The target is a ribonuclease P protein component from a Patescibacteria bacterium: MLKKANRINTTRELQKVYRGGKTLHTPALVVKFVAKLKTRIGFVISKKVSKQAVTRNRIKRVLREFMRVSIKKIQPGDYMIVVKPGADKYETFLIREQLEKSLKRSGLWQE

The starting design is a 74-residue minibinder: GNDPEAKKIMEIFAAMVAIWDKYGPEIKKAKSLKAKKAIVAKVRAEHKKAAGDKMSDKQVDKHVNDGMGYYLNQ

Backbone model:
């Protein structure tokens, strides 16, 4: 479970990530990132991805768990992870793999 | 949570992301950089419309420019 301190909690924080920051694309995802001293993570999964809430919640859970275990390995900052409508054609494991690869290729992974 | 403004922003973000999904196949099929850039101009126009007064043109352009490199190499 992602700790409360690591969740984007306010409209102001959301607006800053939304309006600015670096934008990364994968086949299934868009990631917005703004460098900060502490890491906060938010997710956007619209009904266009799947009408089934169980499917949307499964995708969110897998990506959230990946980000949770990665907190000490990624650059501190605000991450907004947006799932593309076409994501439902991928196995959830592959969507997670796309997220990991994007963080590594963009220099946000800090071994 | 209950903030209508936050919900609006998230909906705009989802809409902007969906625009890339809509045009991505067309960008992939285009046979020249010039043709691909013409499609990205449509993407920019739709992003500006979706953002309304919630983002400046500069903010929209940054979002589009960051995505352009990914899709131009498809």
């Amino acid at each position: 479970m992602l700790k409360k301190a690591n969740r984007i909690n306010t409209t102001r924080e959301l607006q800053k990530v939304y309006r600015g920051g670096k934008t990364l694309h994968t086949p299934a995802l868009v990631v917005k990132f703004v460098a900060k001293l502490k890491t906060r993570i938010g997710f956007v999964i619209s009904k266009k991805v799947s009408k089934q809430a169980v499917t949307r919640n499964r995708i969110k859970r897998v990506l959230r768990e990946f980000m949770r275990v990665s907190i000490k390995k990624i650059q501190p900052g605000d991450y907004m992870i947006v799932v593309k409508p076409g994501a439902d054609k991928y196995e959830t494991f592959l969507i997670r793999e796309q997220l990991e690869k994007s963080l590594k290729r963009s220099g946000l992974w800090q071994e | 949570g209950n903030d209508p403004e936050a919900k609006k922003i998230m909906e705009i973000f989802a809409a902007m992301v969906a625009i890339w999904d809509k045009y991505g196949p067309e960008i992939k099929k285009a046979k020249s950089l010039k043709a691909k850039k013409a499609i990205v101009a449509k993407v920019r126009a739709e992003h500006k419309k979706a953002a309304g007064d919630k983002m400046s043109d500069k903010q929209v352009d940054k979002h589009v420019n960051d995505g352009m490199g990914y899709y131009l190499n498809q």

The site spans a target helix bearing T11, L14, Q15, Y18 and R19, strands bearing T23, H25, T26, V30, K32, V44, M80 and V82, and a loop bearing K84 and P85. The binder meets it mainly through helices 1 and 3. Every structure and binding outcome described here is computed rather than measured. Each trial makes one or more swaps in the template, which is the best design so far and initially the starting design.

## Trial 1: D3E, G67N and Y70L

Against the target, the form carrying D3E, G67N and Y70L is predicted to perform worse than the template. In the template, binder D3 hydrogen-bonds to target T11 from a loop, while on helix 3, G67 grazes target H25 and Y70 rests against H25 and T26. The variant cannot be placed reliably on the target, so its contacts are unknown, and no single swap can be blamed. None is kept.

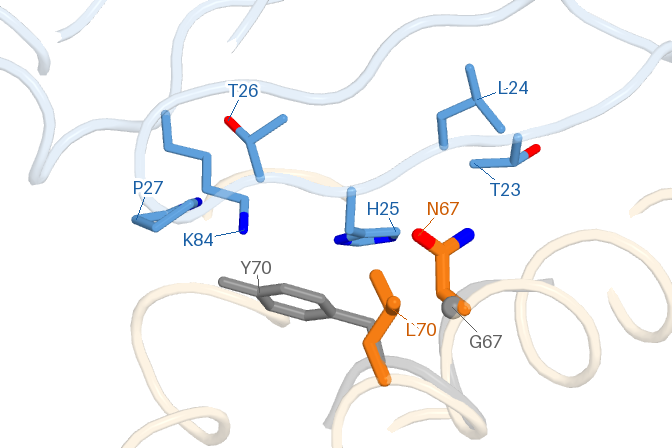
Y70L and G67N are overlaid on the template's pose near target H25, T26 and K84, with old side chains gray, new ones orange and target residues blue. Throughout, dashed lines are the polar contacts of just the one model drawn; the text goes by what most predictions agree on, which may be fewer bonds.

## Trial 2: D3N

In simulations of the complex, the D3N variant binds about as favorably as the template. The aspartate's hydrogen bond to target T11 gives way to a glancing contact from the neutral asparagine, which suggests that neither this bond nor the charge contributes much. The template keeps D3.

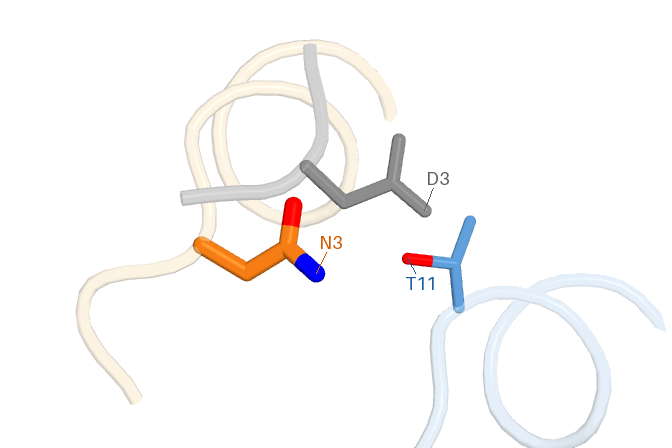
D3N is shown beside target T11.

## Trial 3: F13H

Should F13H be adopted, the target is expected to be held more weakly. On helix 1, binder F13 sits against target Y18, K32, M80 and V82, a largely nonpolar patch. The histidine variant has no dependable modelled position, plausibly because its smaller, more polar ring suits that patch poorly. The swap is dropped.

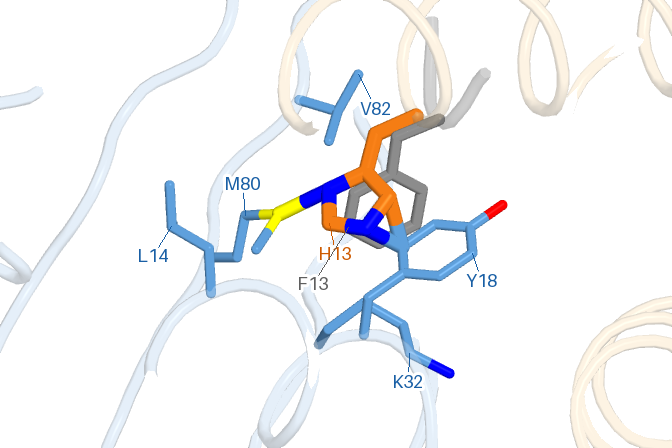
F13H is shown among target L14, Y18, K32, M80 and V82.

## Trial 4: Q59E

The Q59E form is predicted to perform on a par with the template. Binder Q59, on helix 3, lies against target R19, and glutamate keeps that contact while adding a salt bridge. However, binder F13 loses contact with target M80 and V82, and the backbone of binder K54 loses its hydrogen bond to R19. These losses may offset the new charge pair, and Q59 stays.

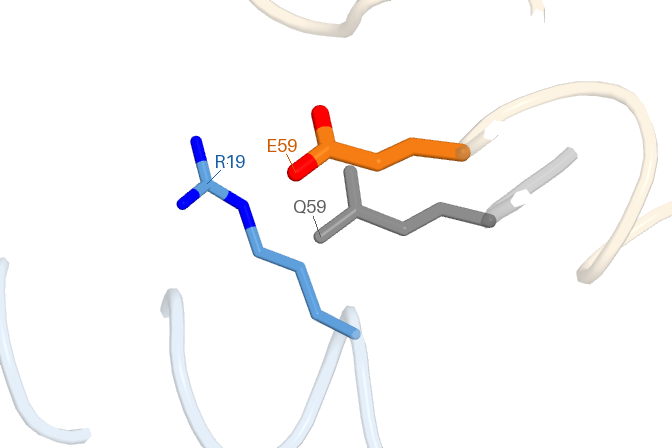
Q59E is shown beside target R19.

## Trial 5: M10K, F13M and M55K

In simulations, the variant combining M10K, F13M and M55K binds far more favorably than the template. On helix 1, K10 retains the methionine's contacts with target L14 and V44, as lysine's long hydrocarbon stem allows. M13 keeps target Y18, M80 and V82 but leaves K32. In a binder loop, K55 preserves the contact with target Y18, adds a hydrogen bond to its backbone and reaches R19, although it lies near the like charge of target K32. Binder K54 also gains contact with Y18.

The broader hold around Y18 and the flexibility of M13 may both help, but their effects cannot be separated. All three swaps enter the template.

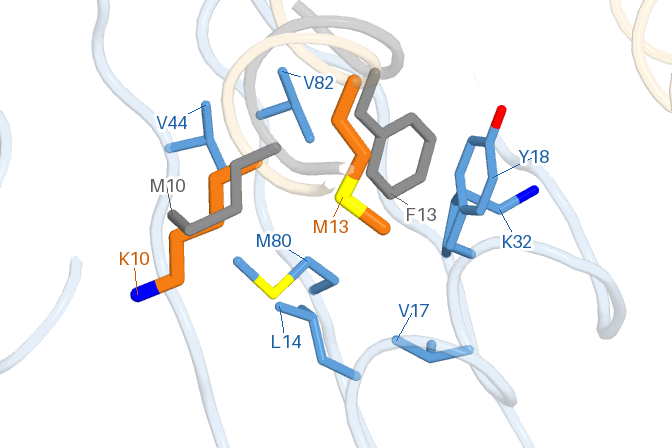
F13M and M10K are shown with target L14, Y18, K32, V44, M80 and V82.

## Trial 6: Y70D

With Y70D, the target is expected to be held far more weakly. Binder Y70 lies against target H25 and T26, whereas the aspartate variant yields no trustworthy arrangement of the complex. A short, charged side chain probably cannot replace the broad surface of the aromatic ring. The template keeps Y70.

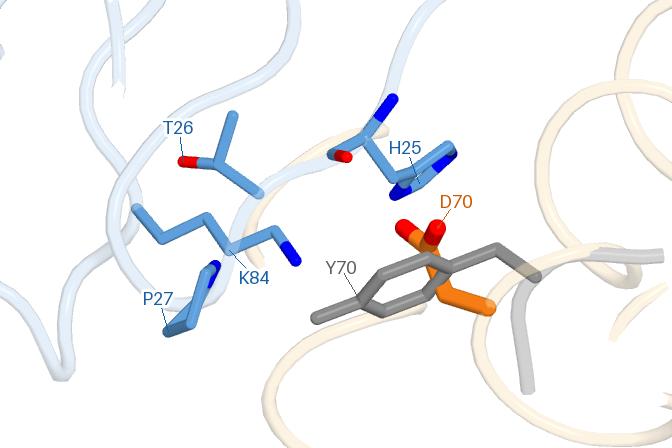
Y70D is overlaid on the template's pose near target H25, T26, P27 and K84.

## Trial 7: A18M, K54L and D66E

The form with A18M, K54L and D66E is predicted to perform worse than the template. On helix 1, M18 adds target K48 to the alanine's contact with P85. L54 preserves the lysine's contacts with target Y18 and R19. On helix 3, E66 touches target T23 as D66 does and adds hydrogen bonds to its backbone and side chain. Binder D21 loses its hydrogen bond to the backbone of target G86, but the contacts mostly grow and do not readily explain the decline. The swaps are discarded.

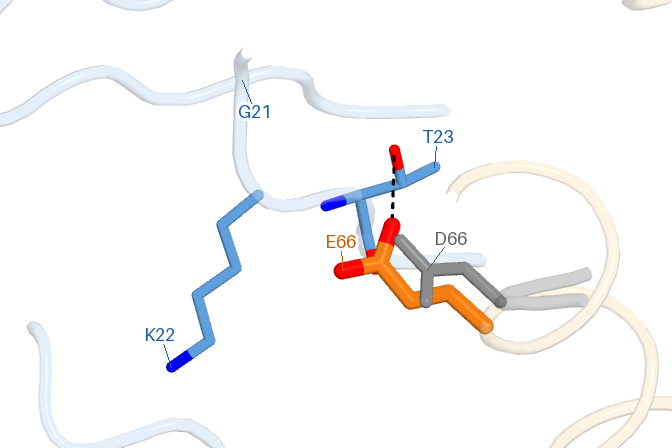
D66E is shown with target G21, K22 and T23.

## Trial 8: D21V

In the modelled complex, the D21V variant binds more favorably than the template. Binder D21, on helix 1, touches target P85 and hydrogen-bonds to the backbone of G86. Valine gives up that bond and settles against both K84 and P85, while a backbone hydrogen bond between binder G1 and target N9 also disappears. The proline ring and lysine stem offer nonpolar surface, which probably suits valine better than a carboxylate that is costly to strip of water. V21 joins the template.

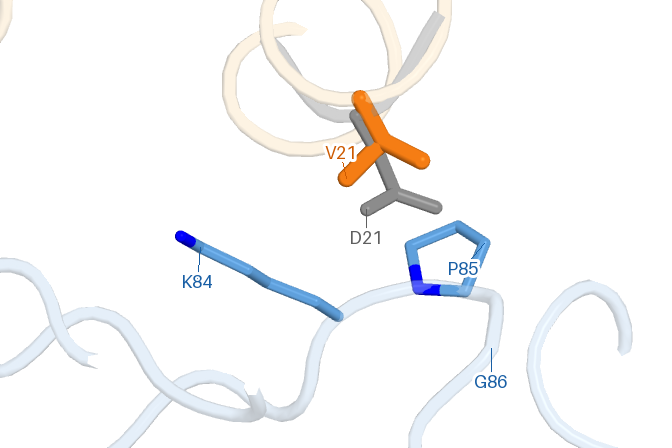
D21V is shown with target K84, P85 and G86.

## Trial 9: V17R

Should V17R be adopted, the predicted hold on the target becomes far weaker. Binder V17, on helix 1, nestles against target V30, V82 and K84, and the arginine variant cannot be positioned with confidence. A long, positive side chain is likely to crowd the two target valines and may be repelled by K84. V17 stays.

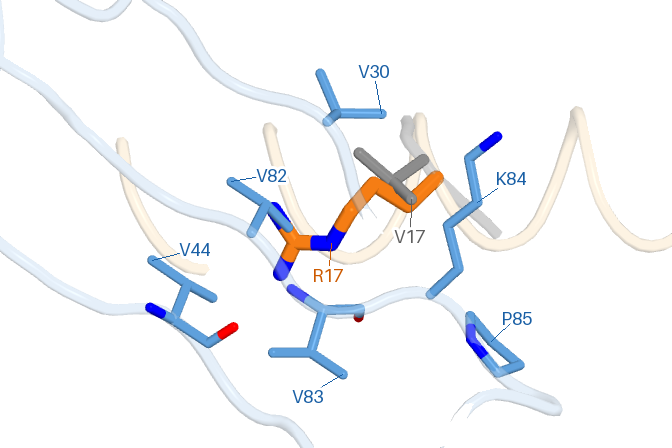
V17R is overlaid on the template's pose near target V30, V82 and K84.

## Trial 10: M16E

Against the target, the M16E form is predicted to perform better than the template. Binder M16, on helix 1, leans on target Y18, and glutamate keeps that contact while adding a hydrogen bond to the tyrosine. Binder H63 also gains a hydrogen bond to target T23, although binder K54 loses contact with Y18 and K55 loses its bond to the Y18 backbone. A carboxylate is a good partner for a tyrosine hydroxyl, which may account for the gain. E16 is carried forward.

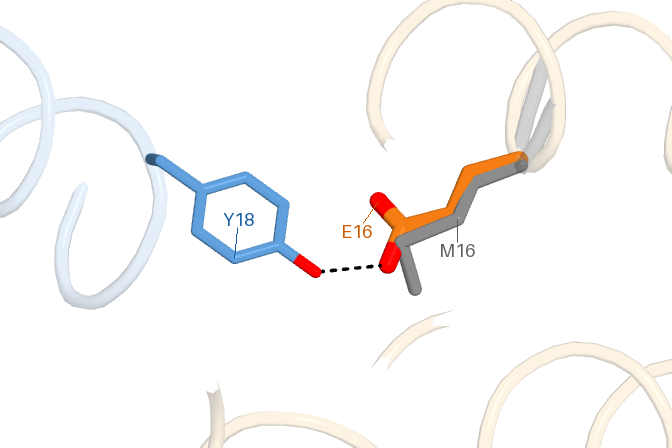
M16E is shown beside target Y18.

## Trial 11: Y70N

In simulations, the Y70N variant binds far less favorably than the template. Asparagine still touches target H25 but no longer reaches T26. The neighboring binder Y71 also loses its contact with H25 and its hydrogen bond to target K84. Together with Y70D, this suggests that the ring at position 70 helps seat this end of helix 3. The swap is not kept.

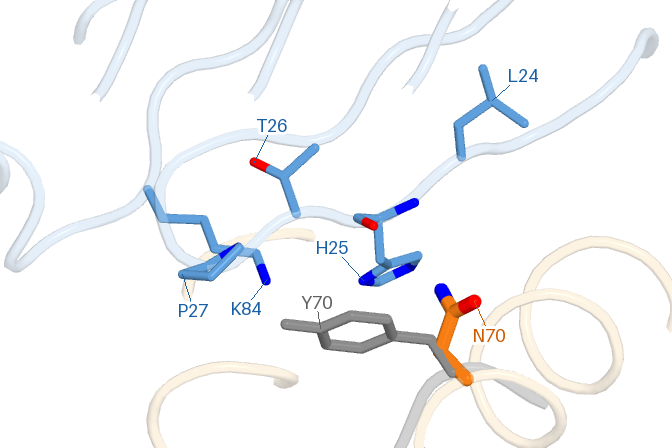
Y70N is shown with target H25, T26, P27 and K84.

## Trial 12: K54Y

With K54Y, the target is expected to be held about equally tightly. In the current template, the binder's loop residue K54 only brushes target Y18 and R19. Y54 hydrogen-bonds to R19 through its own backbone, which requires no particular side chain, so the ring appears to add little. The template is unchanged.

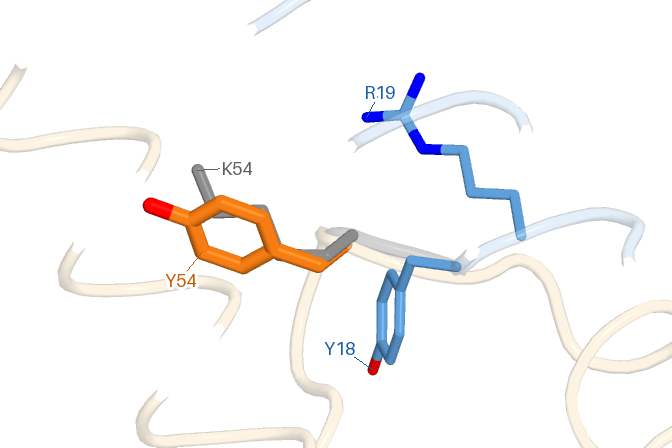
K54Y is shown with target Y18 and R19.

## Trial 13: K62Q

The K62Q form is computed to perform on a par with the template. Binder K62, on helix 3, makes only marginal contact with target K22, and glutamine makes no lasting contact at all. The hydrogen bond from binder H63 to target T23 is lost without evident cost. Position 62 appears peripheral, and the lysine is retained.

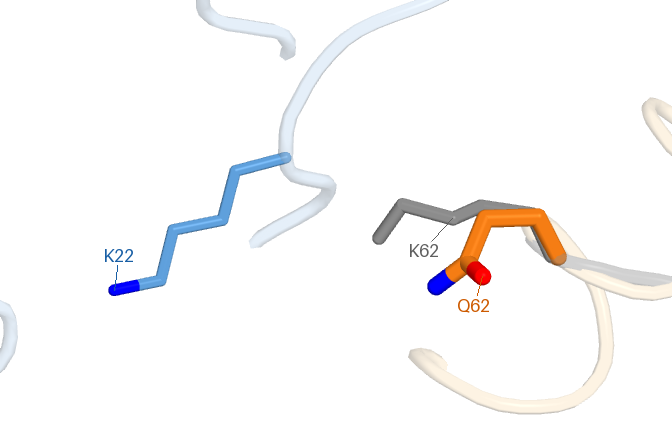
K62Q is shown near target K22.

## Trial 14: G67Q

In the modelled complex, the G67Q variant binds far less favorably than the template. Glycine scarcely meets target H25, whereas glutamine hydrogen-bonds to it. However, binder W20 loses contact with H25, and binder H63 loses its bond to target T23. Elsewhere, binder K54 regains target Y18, and K55 is no longer close to target K32. The likeliest reading is that added bulk at position 67 disturbs the fit around H25 by more than a hydrogen bond repays. G67 stays.

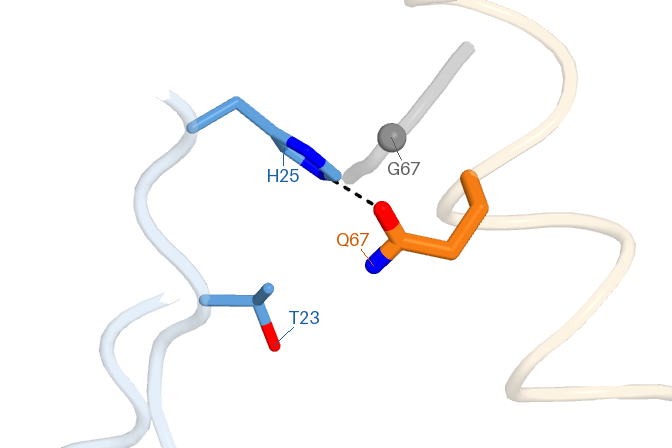
G67Q is shown with target T23 and H25.

## Trial 15: K10E, Q59Y and G67L

Should K10E, Q59Y and G67L be adopted together, the target is predicted to be held far more weakly. E10 keeps the contacts with target L14 and V44, Y59 keeps R19, and L67 presses on H25, which glycine only skims. Binder K55 loses its contacts with target Y18 and R19, along with its proximity to K32. Crowding at position 67 would agree with G67Q, but the charge reversal at 10 or the larger ring at 59 could also contribute. None is carried forward.

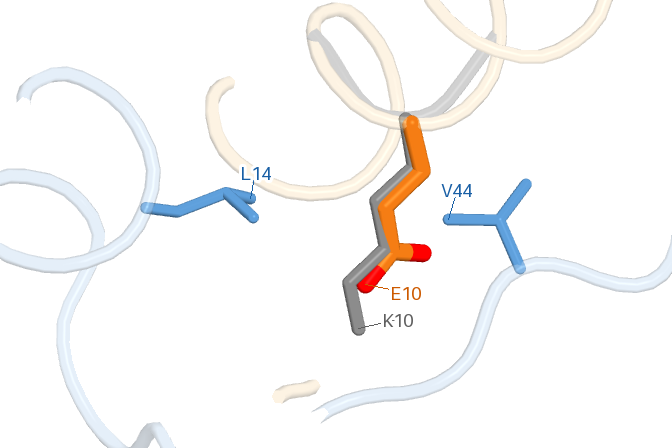
K10E is shown with target L14 and V44.

## Trial 16: A18R

Against the target, the A18R form is predicted to perform about as well as the template. Binder A18 lies at the edge of contact with target K48 and P85. Arginine reaches both, but binder V21 loses P85, so the swap may simply trade one contact for another. The template keeps A18.

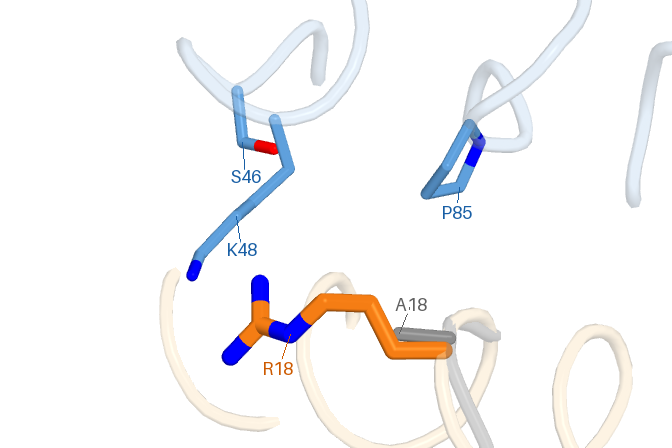
A18R is shown with target S46, K48 and P85.

## Trial 17: V17L, A51G and Y70W

In simulations, the variant with V17L, A51G and Y70W binds far less favorably than the template. L17 adds target V83 to the valine's contacts, and position 51, on helix 2, remains only faintly in touch with target Y18. W70 keeps target H25 and T26, adds P27 and hydrogen-bonds to the H25 backbone. Meanwhile, binder H63 and D66 lose their hydrogen bonds to target T23, and binder Y71 loses H25. The larger side chains may displace helix 3, and glycine may destabilize helix 2, but neither effect is isolated. The swaps are dropped.

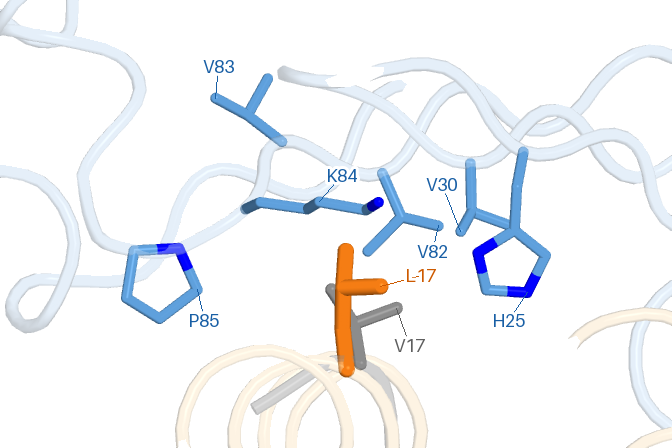
V17L is shown with target V30, V82, V83 and K84.

## The final design

The best design overall carries M10K, F13M, M16E, D21V and M55K. It is predicted, with a confidently modelled interface, to bind far better than the starting design.

Its sequence is: GNDPEAKKIKEIMAAEVAIWVKYGPEIKKAKSLKAKKAIVAKVRAEHKKAAGDKKSDKQVDKHVNDGMGYYLNQ

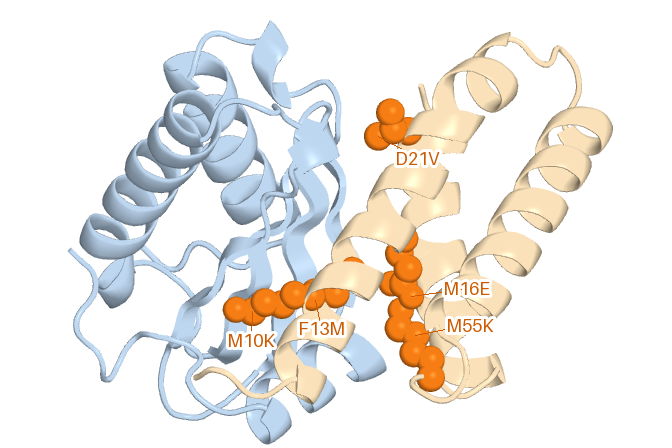
The final complex shows the target in pale blue, the binder in pale orange and the side chains that differ from the start as orange spheres.

## What the predictions favor

Along binder helix 1, the predictions favor nonpolar side chains of moderate size: M13 against target Y18, M80 and V82, V17 against target V30 and V82, and V21 against target K84 and P85. Target Y18 is further enclosed by binder I9, I12 and K55, and suits a hydrogen-bond acceptor such as E16. Binder K10, M13 and K55 are supported only as a group.

Around target H25, the favored arrangement has aromatic binder residues W20, Y70 and Y71, with glycine at 67 apparently leaving room for them to fit. Binder positions 3, 18, 54, 59 and 62 tolerate the single swaps tried without benefiting from them.

The changes to avoid in the binder are histidine at 13, arginine at 17, bulk at 67 and short polar side chains at 70. A new hydrogen bond or salt bridge does not by itself improve predicted binding, and should be weighed against the contacts lost elsewhere.